The target is a HEAT repeat domain-containing protein from Anabaena variabilis, or possibly one domain of it. The site is a largely helical surface spanning neighbouring repeats.

Target sequence: GTEAAIPGLLELLKDSESNVRSSAAFALVRIGTEAAIPGLLELLKDSESNVRSSAAFALGNIGTEAAIPGLLELLKDSESNVRSSAAFALVRIGTEAAIPGLLELLKDSESNVRSSAAFALG

The binder is a 117-residue nanobody, with this starting sequence: QVQLQESGGGLVQAGGSLRLSCKASGITVRRHQMTWYRQAPGKERELVALIVLENLTRTVDSVKGRFTISRDNVQNTVYLEMNNLKPEDTAVYYCNAEEYRDRPEYWGQGTQVTVSS

Modelled complex:
């Protein structure tokens, strides 16, 4: 990642366009900077699922326990890609707090979510 | 000793297809975040696609719909299927493995992809 881009990427997390917020969050995945944590936490509640999914990926890559409450909520998200991304992030963080939520995902309507939950628990 | 061995690169005409392989030893691809990166001449290395958990994948927008990452747990191999190749896809492609929790990274030596116009 390019550290010189961090200030600009952080500003883009607040952009009015959802595709820009999502792309900025995804760009921060590789960088893994703690400076992105506050903005990414806000994006876990974003109205657009691609933004929530990208924020979850980025926070999991950072590995911050600060993300655990928001990620636990995303295990119940209406969109399957968000539920899977939250499961991934919680595996990266390594918290037992995720176990009840992951157990619920074993009964998820989408097979990819059920498979991801089983992997995360195994 | 962990090793990642890329193969499948080469010279291809624009619009063509290639399949890159990353054969792993010393780790199990199923239990790692597996990522393809690429580095064009004079550019920084950039993420192309990743696969985690059972089958959760992400790709960068510039290759979405054209590149697909997958893995074969029996052969312990990760693939990058590249279709509708463009000259701007010309780069050395690298395989990367990262453990979920302890975060050690492993890199392959890279395989050259050259797309002629």
């Amino acid at each position: 990642g390019t550290e010189a881009a961090i200030p600009g990427l952080l500003e883009l997390l607040k952009d009015s366009e959802s595709n820009v917020r999502s792309s900025a969050a995804f760009a921060l995945v590789r960088i893994g900077t703690e400076a992105a944590i506050p903005g990414l936490l806000e994006l876990l509640k974003d109205s657009e699922s691609n933004v929530r999914s990208s924020a979850a990926f980025a926070l999991g890559n950072i590995g911050t326990e600060a993300a655990i409450p928001g990620l636990l909520e995303l295990l119940k998200d209406s969109e399957s890609n968000v539920r899977s991304s939250a499961a991934f992030a919680l595996v990266r963080i390594g918290t037992e707090a995720a176990i009840p939520g992951l157990l619920e995902l074993l009964k998820d309507s989408e097979s990819n979510v059920r498979s991801s939950a089983a992997f995360a628990l195994g | 000793q962990v090793q990642l061995q890329e193969s499948g690169g080469g010279l291809v005409q624009a619009g063509g297809s290639l399949r890159l392989s990353c054969k792993a030893s010393g780790i199990t691809v199923r239990r790692h975040q597996m990522t393809w990166y690429r580095q064009a001449p004079g550019k920084e290395r950039e993420l192309v696609a990743l696969i985690v958990l059972e089958n959760l994948t992400r790709t960068v927008d510039s290759v979405k719909g054209r590149f697909t990452i997958s893995r074969d747990n029996v052969q312990n191999t990760v693939y990058l299927e590249m279709n509708n190749l463009k000259p701007e896809d010309t780069a050395v492609y690298y395989c990367n493995a990262e453990e979920y929790r302890d975060r050690p990274e492993y890199w392959g030596q890279g395989t050259q992809v050259t797309v002629s116009s």

Numbering runs sequentially along each chain, without an antibody scheme, and all substitutions are in the binder. Every structure and effect here comes from a prediction model, so real binding may differ. Each round modifies the baseline, the best design so far.

## Round 1: E54G

E54G in CDR2 is predicted to weaken binding. Neither the starting design nor this glycine variant settles into a reliable pose, so contacts cannot explain the difference. Glu54 stays.

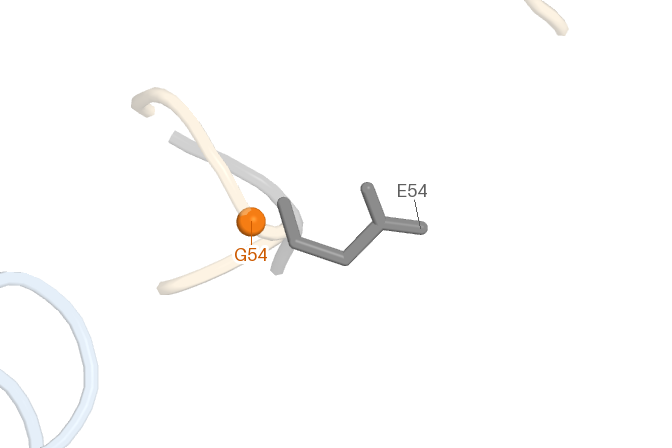
E54G, with the old binder laid onto the new pose and no target residue near enough to draw; close-ups show old side chains in gray, new ones in orange and target residues in blue. Each close-up shows one of several predicted models, with close polar atoms joined by dashes; some don't hold up in repeat predictions, and the text doesn't count them.

## Round 2: L53F

With L53F in CDR2, the nanobody is predicted to bind more tightly. A credible pose appears, with Phe53 lying against target Ala87, Phe88, Ser116 and Phe119. A broad aromatic ring plausibly covers this mostly nonpolar patch better than leucine can. L53F enters the baseline.

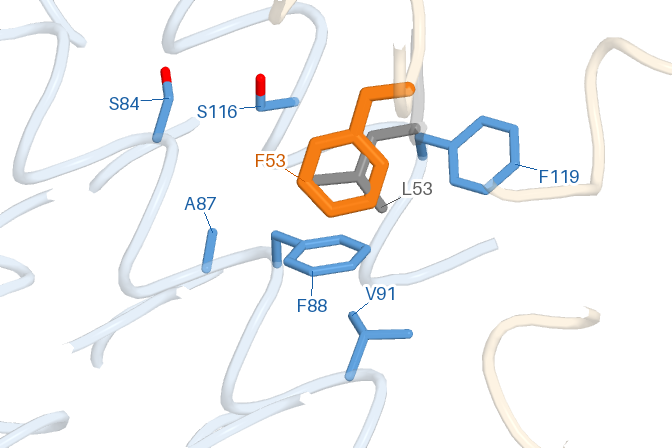
L53F beside target Ala87, Phe88, Ser116 and Phe119.

## Round 3: E54I and Y100E

Combining E54I in CDR2 with Y100E in CDR3 is predicted to destabilize the complex severely, and the pose becomes uncertain. Glu54 only grazed target Ser115, whereas Tyr100 rested on target Phe88, Val91 and Phe119 and made a backbone hydrogen bond to target Arg92. A carboxylate on that greasy surface is the likelier problem, though the effects are not separated. Both are dropped.

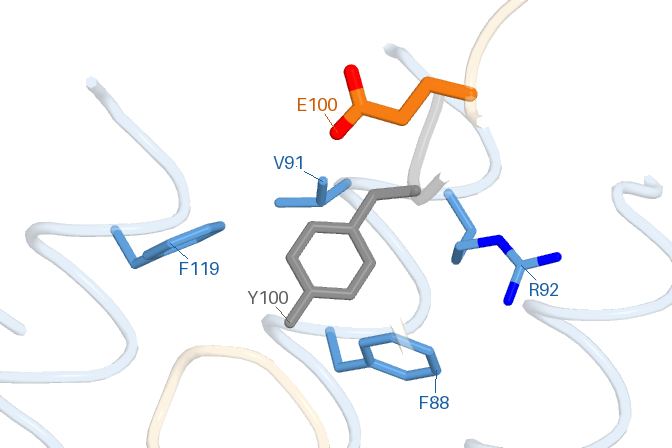
Y100E laid onto the earlier pose, with target Phe88, Val91, Arg92 and Phe119.

## Round 4: R58F

R58F in CDR2 is predicted to stabilize the complex. Arg58 lay against target Phe26 and Ser54 and hydrogen-bonded to target Ser53 and Ser54. Phenylalanine gives up those bonds and contacts target Phe26, Ser53 and Phe57. Ring packing seems to be worth more here than hydrogen bonds from a charged group that is costly to desolvate. R58F is carried forward.

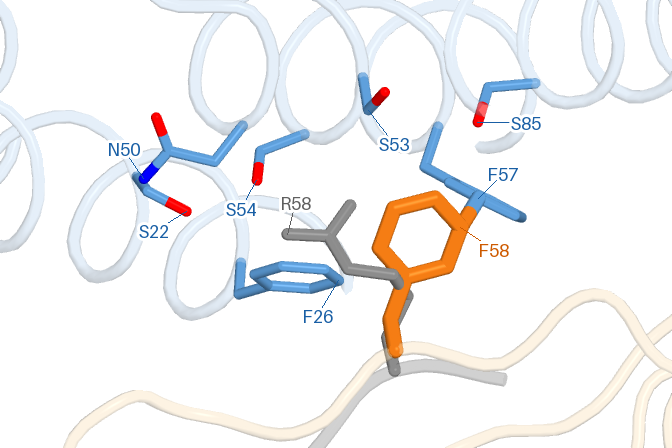
R58F with target Phe26, Ser53, Ser54 and Phe57.

## Round 5: R30V, L50A and D102S

R30V in CDR1, L50A in CDR2 and D102S in CDR3 together are predicted to give much tighter binding. Their own partners stay the same: position 30 touches target Phe119, position 50 touches target Phe57, and position 102 has no consistent contact.

The gains appear elsewhere. Binder Gln33 hydrogen-bonds to target Asn61, binder Leu47 reaches target Phe57, and binder Phe53 adds target Ala120. Smaller side chains may let the surfaces settle closer, but no single substitution can take the credit. All three join the baseline.

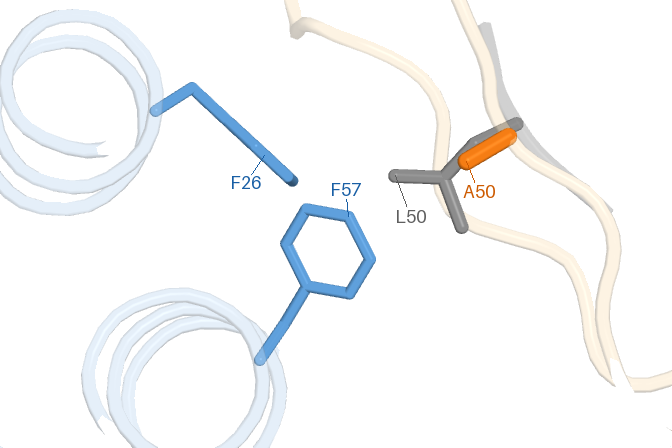
L50A with target Phe26 and Phe57.

## Round 6: F53M, F58Y and R103Q

A large predicted destabilization follows F53M and F58Y in CDR2 plus R103Q in CDR3. Met53 misses target Ala87 and Ala120, which the ring reached. Tyr58 keeps target Phe26 but trades Phe57 and Ser85 for Ser54. Gln103 loses arginine's hydrogen bonds to the backbone of target Asn61 and Arg92, and binder Arg101 also disengages. Several anchors loosen at once, so blame cannot be assigned. None is kept.

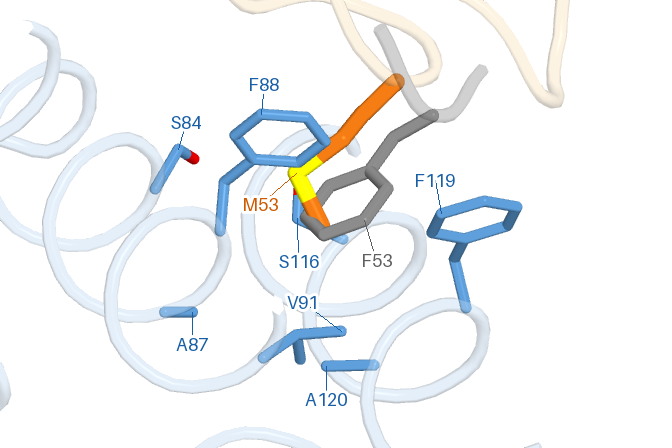
F53M with target Ala87, Phe88, Ser116, Phe119 and Ala120.

## Round 7: V30R and F58R

Restoring two arginines through V30R and F58R is predicted to make binding far weaker. Binder Arg30 still touches target Phe119, and Arg58 lies against target Phe26, Ser53 and Phe57, though not Ser85. The contacts change little, so the cost may come from placing charges against nonpolar rings. The baseline stands.

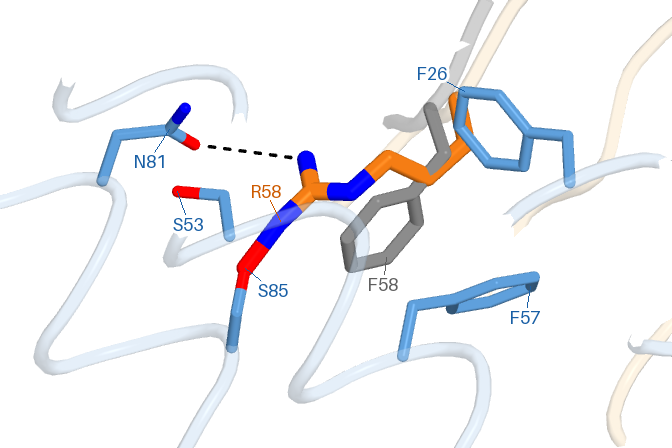
F58R with target Phe26, Ser53, Phe57 and Ser85.

## Round 8: F58Y

On its own, F58Y leaves predicted binding essentially unchanged. Tyrosine preserves the packing against target Phe26, Phe57 and Ser85 and adds a hydrogen bond to that serine, which may just repay the cost of desolvating the hydroxyl. This points toward F53M or R103Q as the trouble in round 6. Phe58 is retained.

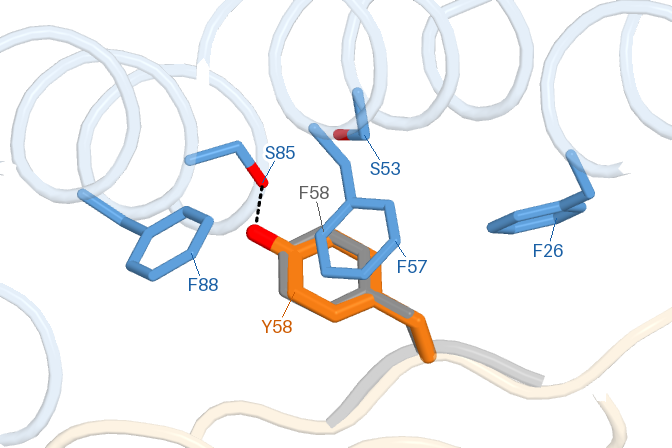
F58Y with target Phe26, Phe57 and Ser85.

## Round 9: R101G

The CDR3 variant R101G is predicted to bind more weakly. Arg101 leaned on target Val91 and hydrogen-bonded to the backbone of target Ala120, while glycine only brushes target Val91 and Arg92. Binder Tyr100 also loses its bond to target Arg92, and binder Arg103 its bond to target Asn61. Glycine probably loosens the loop besides removing an anchor, and Arg101 stays.

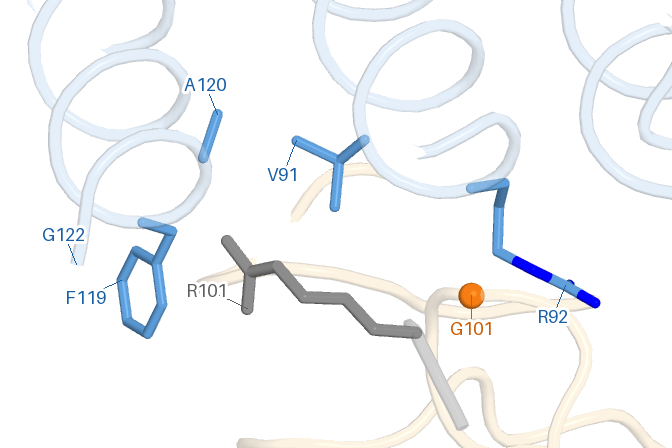
R101G with target Val91, Arg92 and Ala120.

## Round 10: L56F, F58H and R101Y

L56F and F58H in CDR2, with R101Y in CDR3, are predicted to destabilize the complex strongly. Phe56 extends leucine's contact with target Ser84 to Asn81 and Ser85. The smaller, more polar His58 keeps target Phe26 and Phe57 but loses Ser85. Tyr101 holds target Val91 without the bond to Ala120. Wider contact at position 56 apparently cannot offset the losses, and the set is discarded.

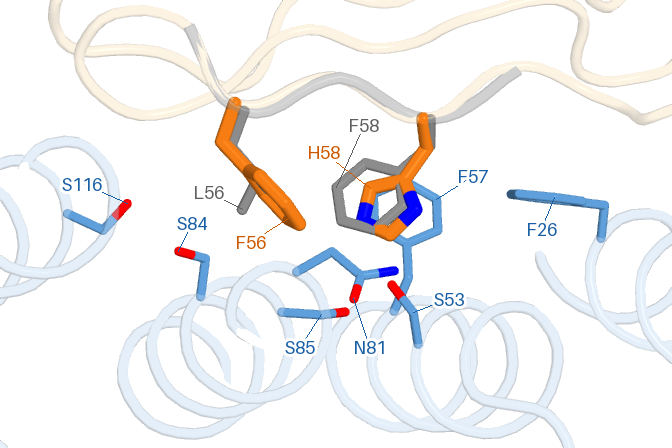
F58H and L56F with target Phe26, Phe57, Asn81, Ser84 and Ser85.

## Round 11: T28S, V30R and A50L

With T28S and V30R in CDR1 and A50L in CDR2, predicted binding is much weaker. Position 28 makes no lasting contact either way, and positions 30 and 50 still touch target Phe119 and Phe57, respectively. However, binder Gln33 loses target Asn61, binder Leu47 loses target Phe57, and binder Phe58 loses target Ser85. This undoes much of round 5, suggesting that bulk props the interface open. The baseline is unchanged.

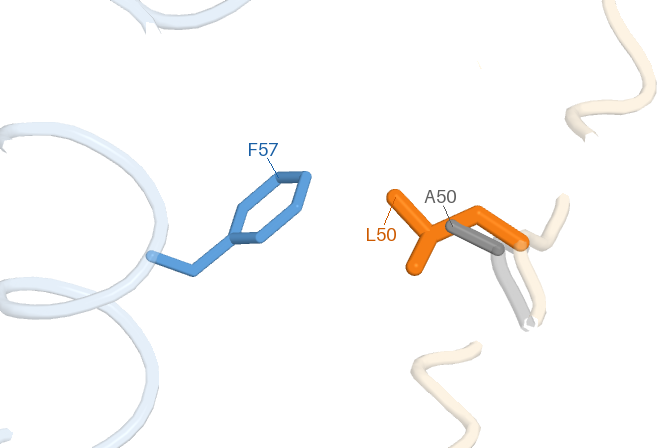
A50L beside target Phe57.

## Round 12: Q33R

Q33R in CDR1 is enough to cause a large predicted destabilization, leaving no dependable pose. Gln33 sat against target Phe57 and hydrogen-bonded to target Asn61 and Arg92. Arginine is longer, cannot accept a hydrogen bond with its side chain, and would bring positive charge next to Arg92. Any of these could explain the result. Gln33 remains.

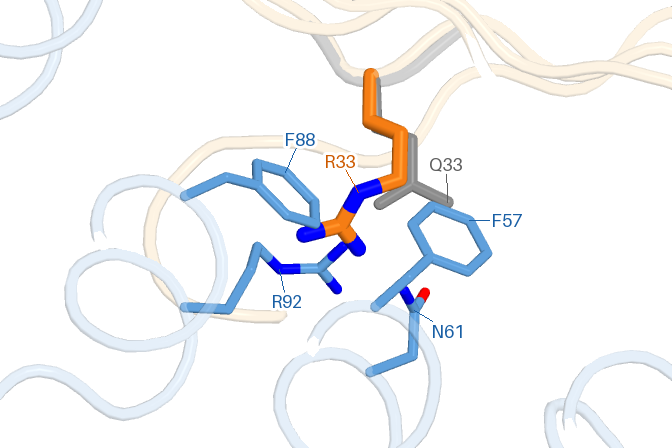
Q33R laid onto the earlier pose, with target Phe57, Asn61, Phe88 and Arg92.

## Round 13: Y100K and R103K

The CDR3 pair Y100K and R103K is predicted to bind more weakly. Tyr100 covered target Phe88, Val91 and Arg92, but Lys100 only skims Arg92. Lys103 keeps the charge yet loses the bonds to the backbone of target Asn61 and Arg92, and binder Arg101 lets go of target Val91 and Ala120. Lysine seems a poor stand-in for a ring or a guanidinium group, although these effects are not separated. Neither is adopted.

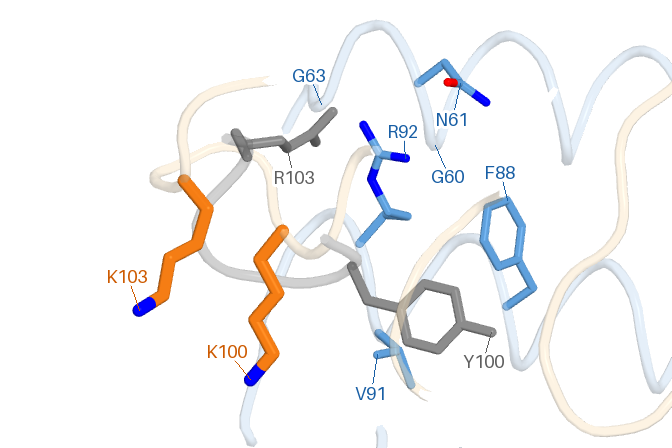
Y100K and R103K with target Asn61, Phe88, Val91 and Arg92.

## Round 14: F58R

F58R alone is predicted to destabilize the complex greatly. The ring that lay on target Phe26, Phe57 and Ser85 is gone, and the model no longer places the binder with confidence. Arginine did allow a pose in rounds 2 and 7, so it is not strictly excluded, but this patch appears to prefer an aromatic partner. Phe58 stays.

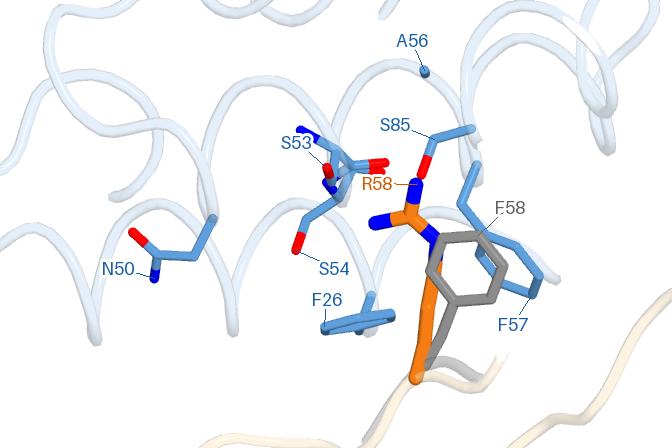
F58R laid onto the earlier pose, with target Phe26, Phe57 and Ser85.

## Round 15: E99P and P104E

E99P and P104E in CDR3 are predicted to tighten binding. Position 99 is only marginally in contact with target Arg92 before and after, and position 104 has no persistent partner. Elsewhere, binder Ser102 gains a backbone hydrogen bond to target Arg92 and binder Glu54 settles against target Ser115, while Tyr100 stops packing against Arg92. Moving the proline may favor a better loop shape. Both substitutions enter the baseline.

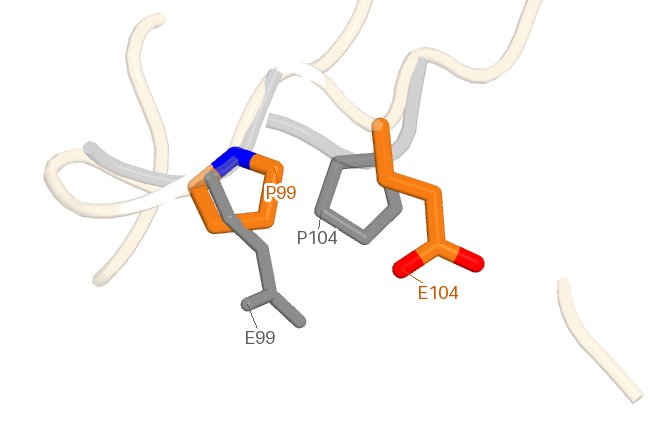
E99P and P104E, with no target residue near enough to draw.

## Round 16: E54Y, T59N and R103E

Together, E54Y, T59N and R103E are predicted to bind far more weakly. In CDR2, Tyr54 keeps target Phe119 but loses glutamate's hydrogen bond to target Ser115, and position 59 still only grazes target Phe26. In CDR3, glutamate might seem a better neighbour for target Arg92, yet Glu103 finds no stable contact, whereas Arg103 bonded to the backbone of target Gly60, Asn61 and Arg92. Those bonds may outweigh the charge repulsion. Binder Asp61 and Ser102 also lose hydrogen bonds, and the set is dropped.

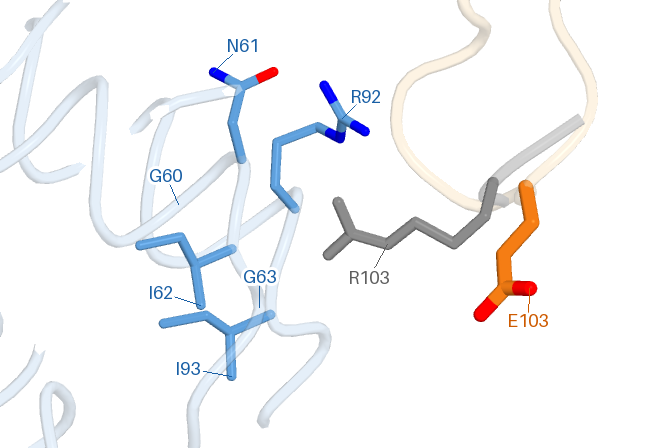
R103E with target Gly60, Asn61 and Arg92.

## Round 17: F53Y, E98R and Y100F

F53Y in CDR2, with E98R and Y100F in CDR3, is predicted to destabilize the complex substantially. Tyr53 gains a hydrogen bond to the backbone of target Phe88 but loses target Ala87 and Ala120. Phe100 keeps target Phe88 without the backbone bond to target Arg92. Glu98 formed salt bridges with target Arg30 and Arg92, whereas Arg98 bonds to target Asn61 and presses a like charge against Arg92. That reversal is the most plausible cause, though it is not tested alone. None is retained.

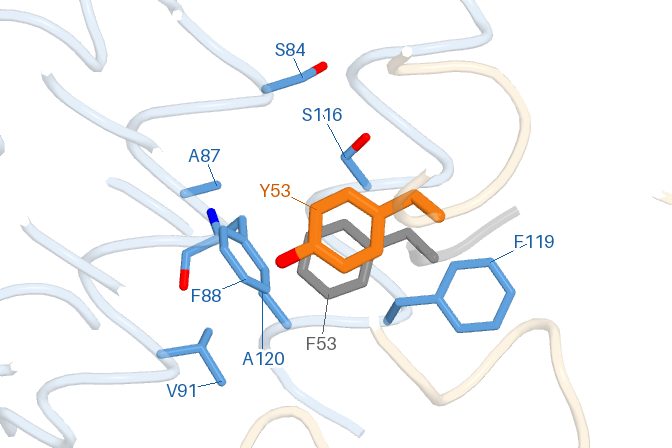
F53Y with target Ala87, Phe88, Ser116, Phe119 and Ala120.

## Round 18: A50L and P99E

The reversions A50L and P99E are predicted to weaken binding sharply. Glu99 loses proline's faint contact with target Arg92. Leu50 touches target Phe26 as well as Phe57, but binder Gln33, Leu47 and Phe58 lose the same contacts as in round 11. A50L is common to both rounds, which supports crowding at position 50 without isolating it. The baseline holds.

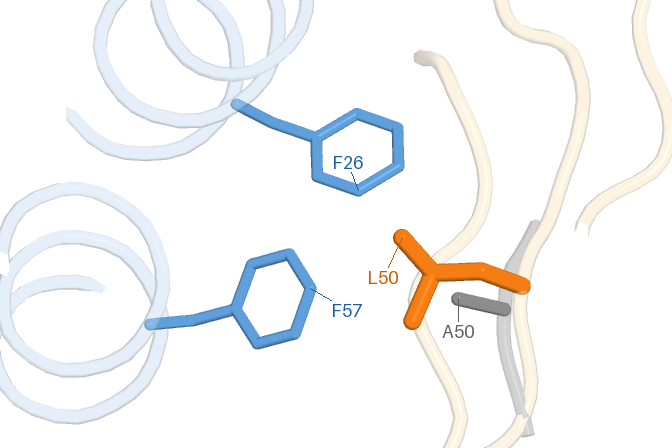
A50L with target Phe26 and Phe57.

## What this target wants

The best design comes from round 15 and carries R30V, L50A, L53F, R58F, E99P, D102S and P104E. It has a confidently modelled interface and is predicted to bind far more tightly than the start.

Final sequence: QVQLQESGGGLVQAGGSLRLSCKASGITVVRHQMTWYRQAPGKERELVAAIVFENLTFTVDSVKGRFTISRDNVQNTVYLEMNNLKPEDTAVYYCNAEPYRSREEYWGQGTQVTVSS

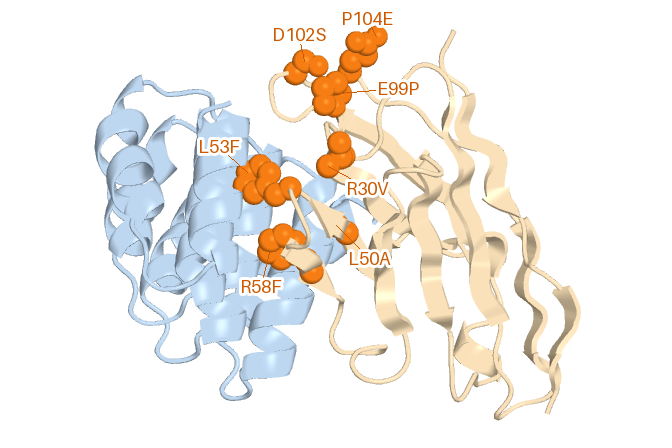
The final complex, with the target in pale blue, the binder in pale orange and side chains that differ from the start as orange spheres.

The predictions favor aromatic anchors in CDR2: phenylalanine at binder position 53, against target Phe88 and Phe119, and phenylalanine or tyrosine at 58, against target Phe26 and Phe57. Binder Tyr100 adds another ring on target Phe88. Small nonpolar residues appear to suit binder positions 30 and 50, although that evidence comes from combined substitutions.

Around this packing, the predictions favor specific polar partners. Binder Gln33 bonds to target Asn61 and Arg92, binder Glu98 pairs with target Arg30 and Arg92, and binder Arg101 and Arg103 hydrogen-bond to the target backbone. The Pro99 and Glu104 pair seems to help through loop shape.

The clearest things to avoid are arginine at binder positions 33 and 58 and glycine at 101. With less certainty, the predictions also disfavor bulk at 30 and 50, charge at 100, positive charge at 98 and replacing Arg103.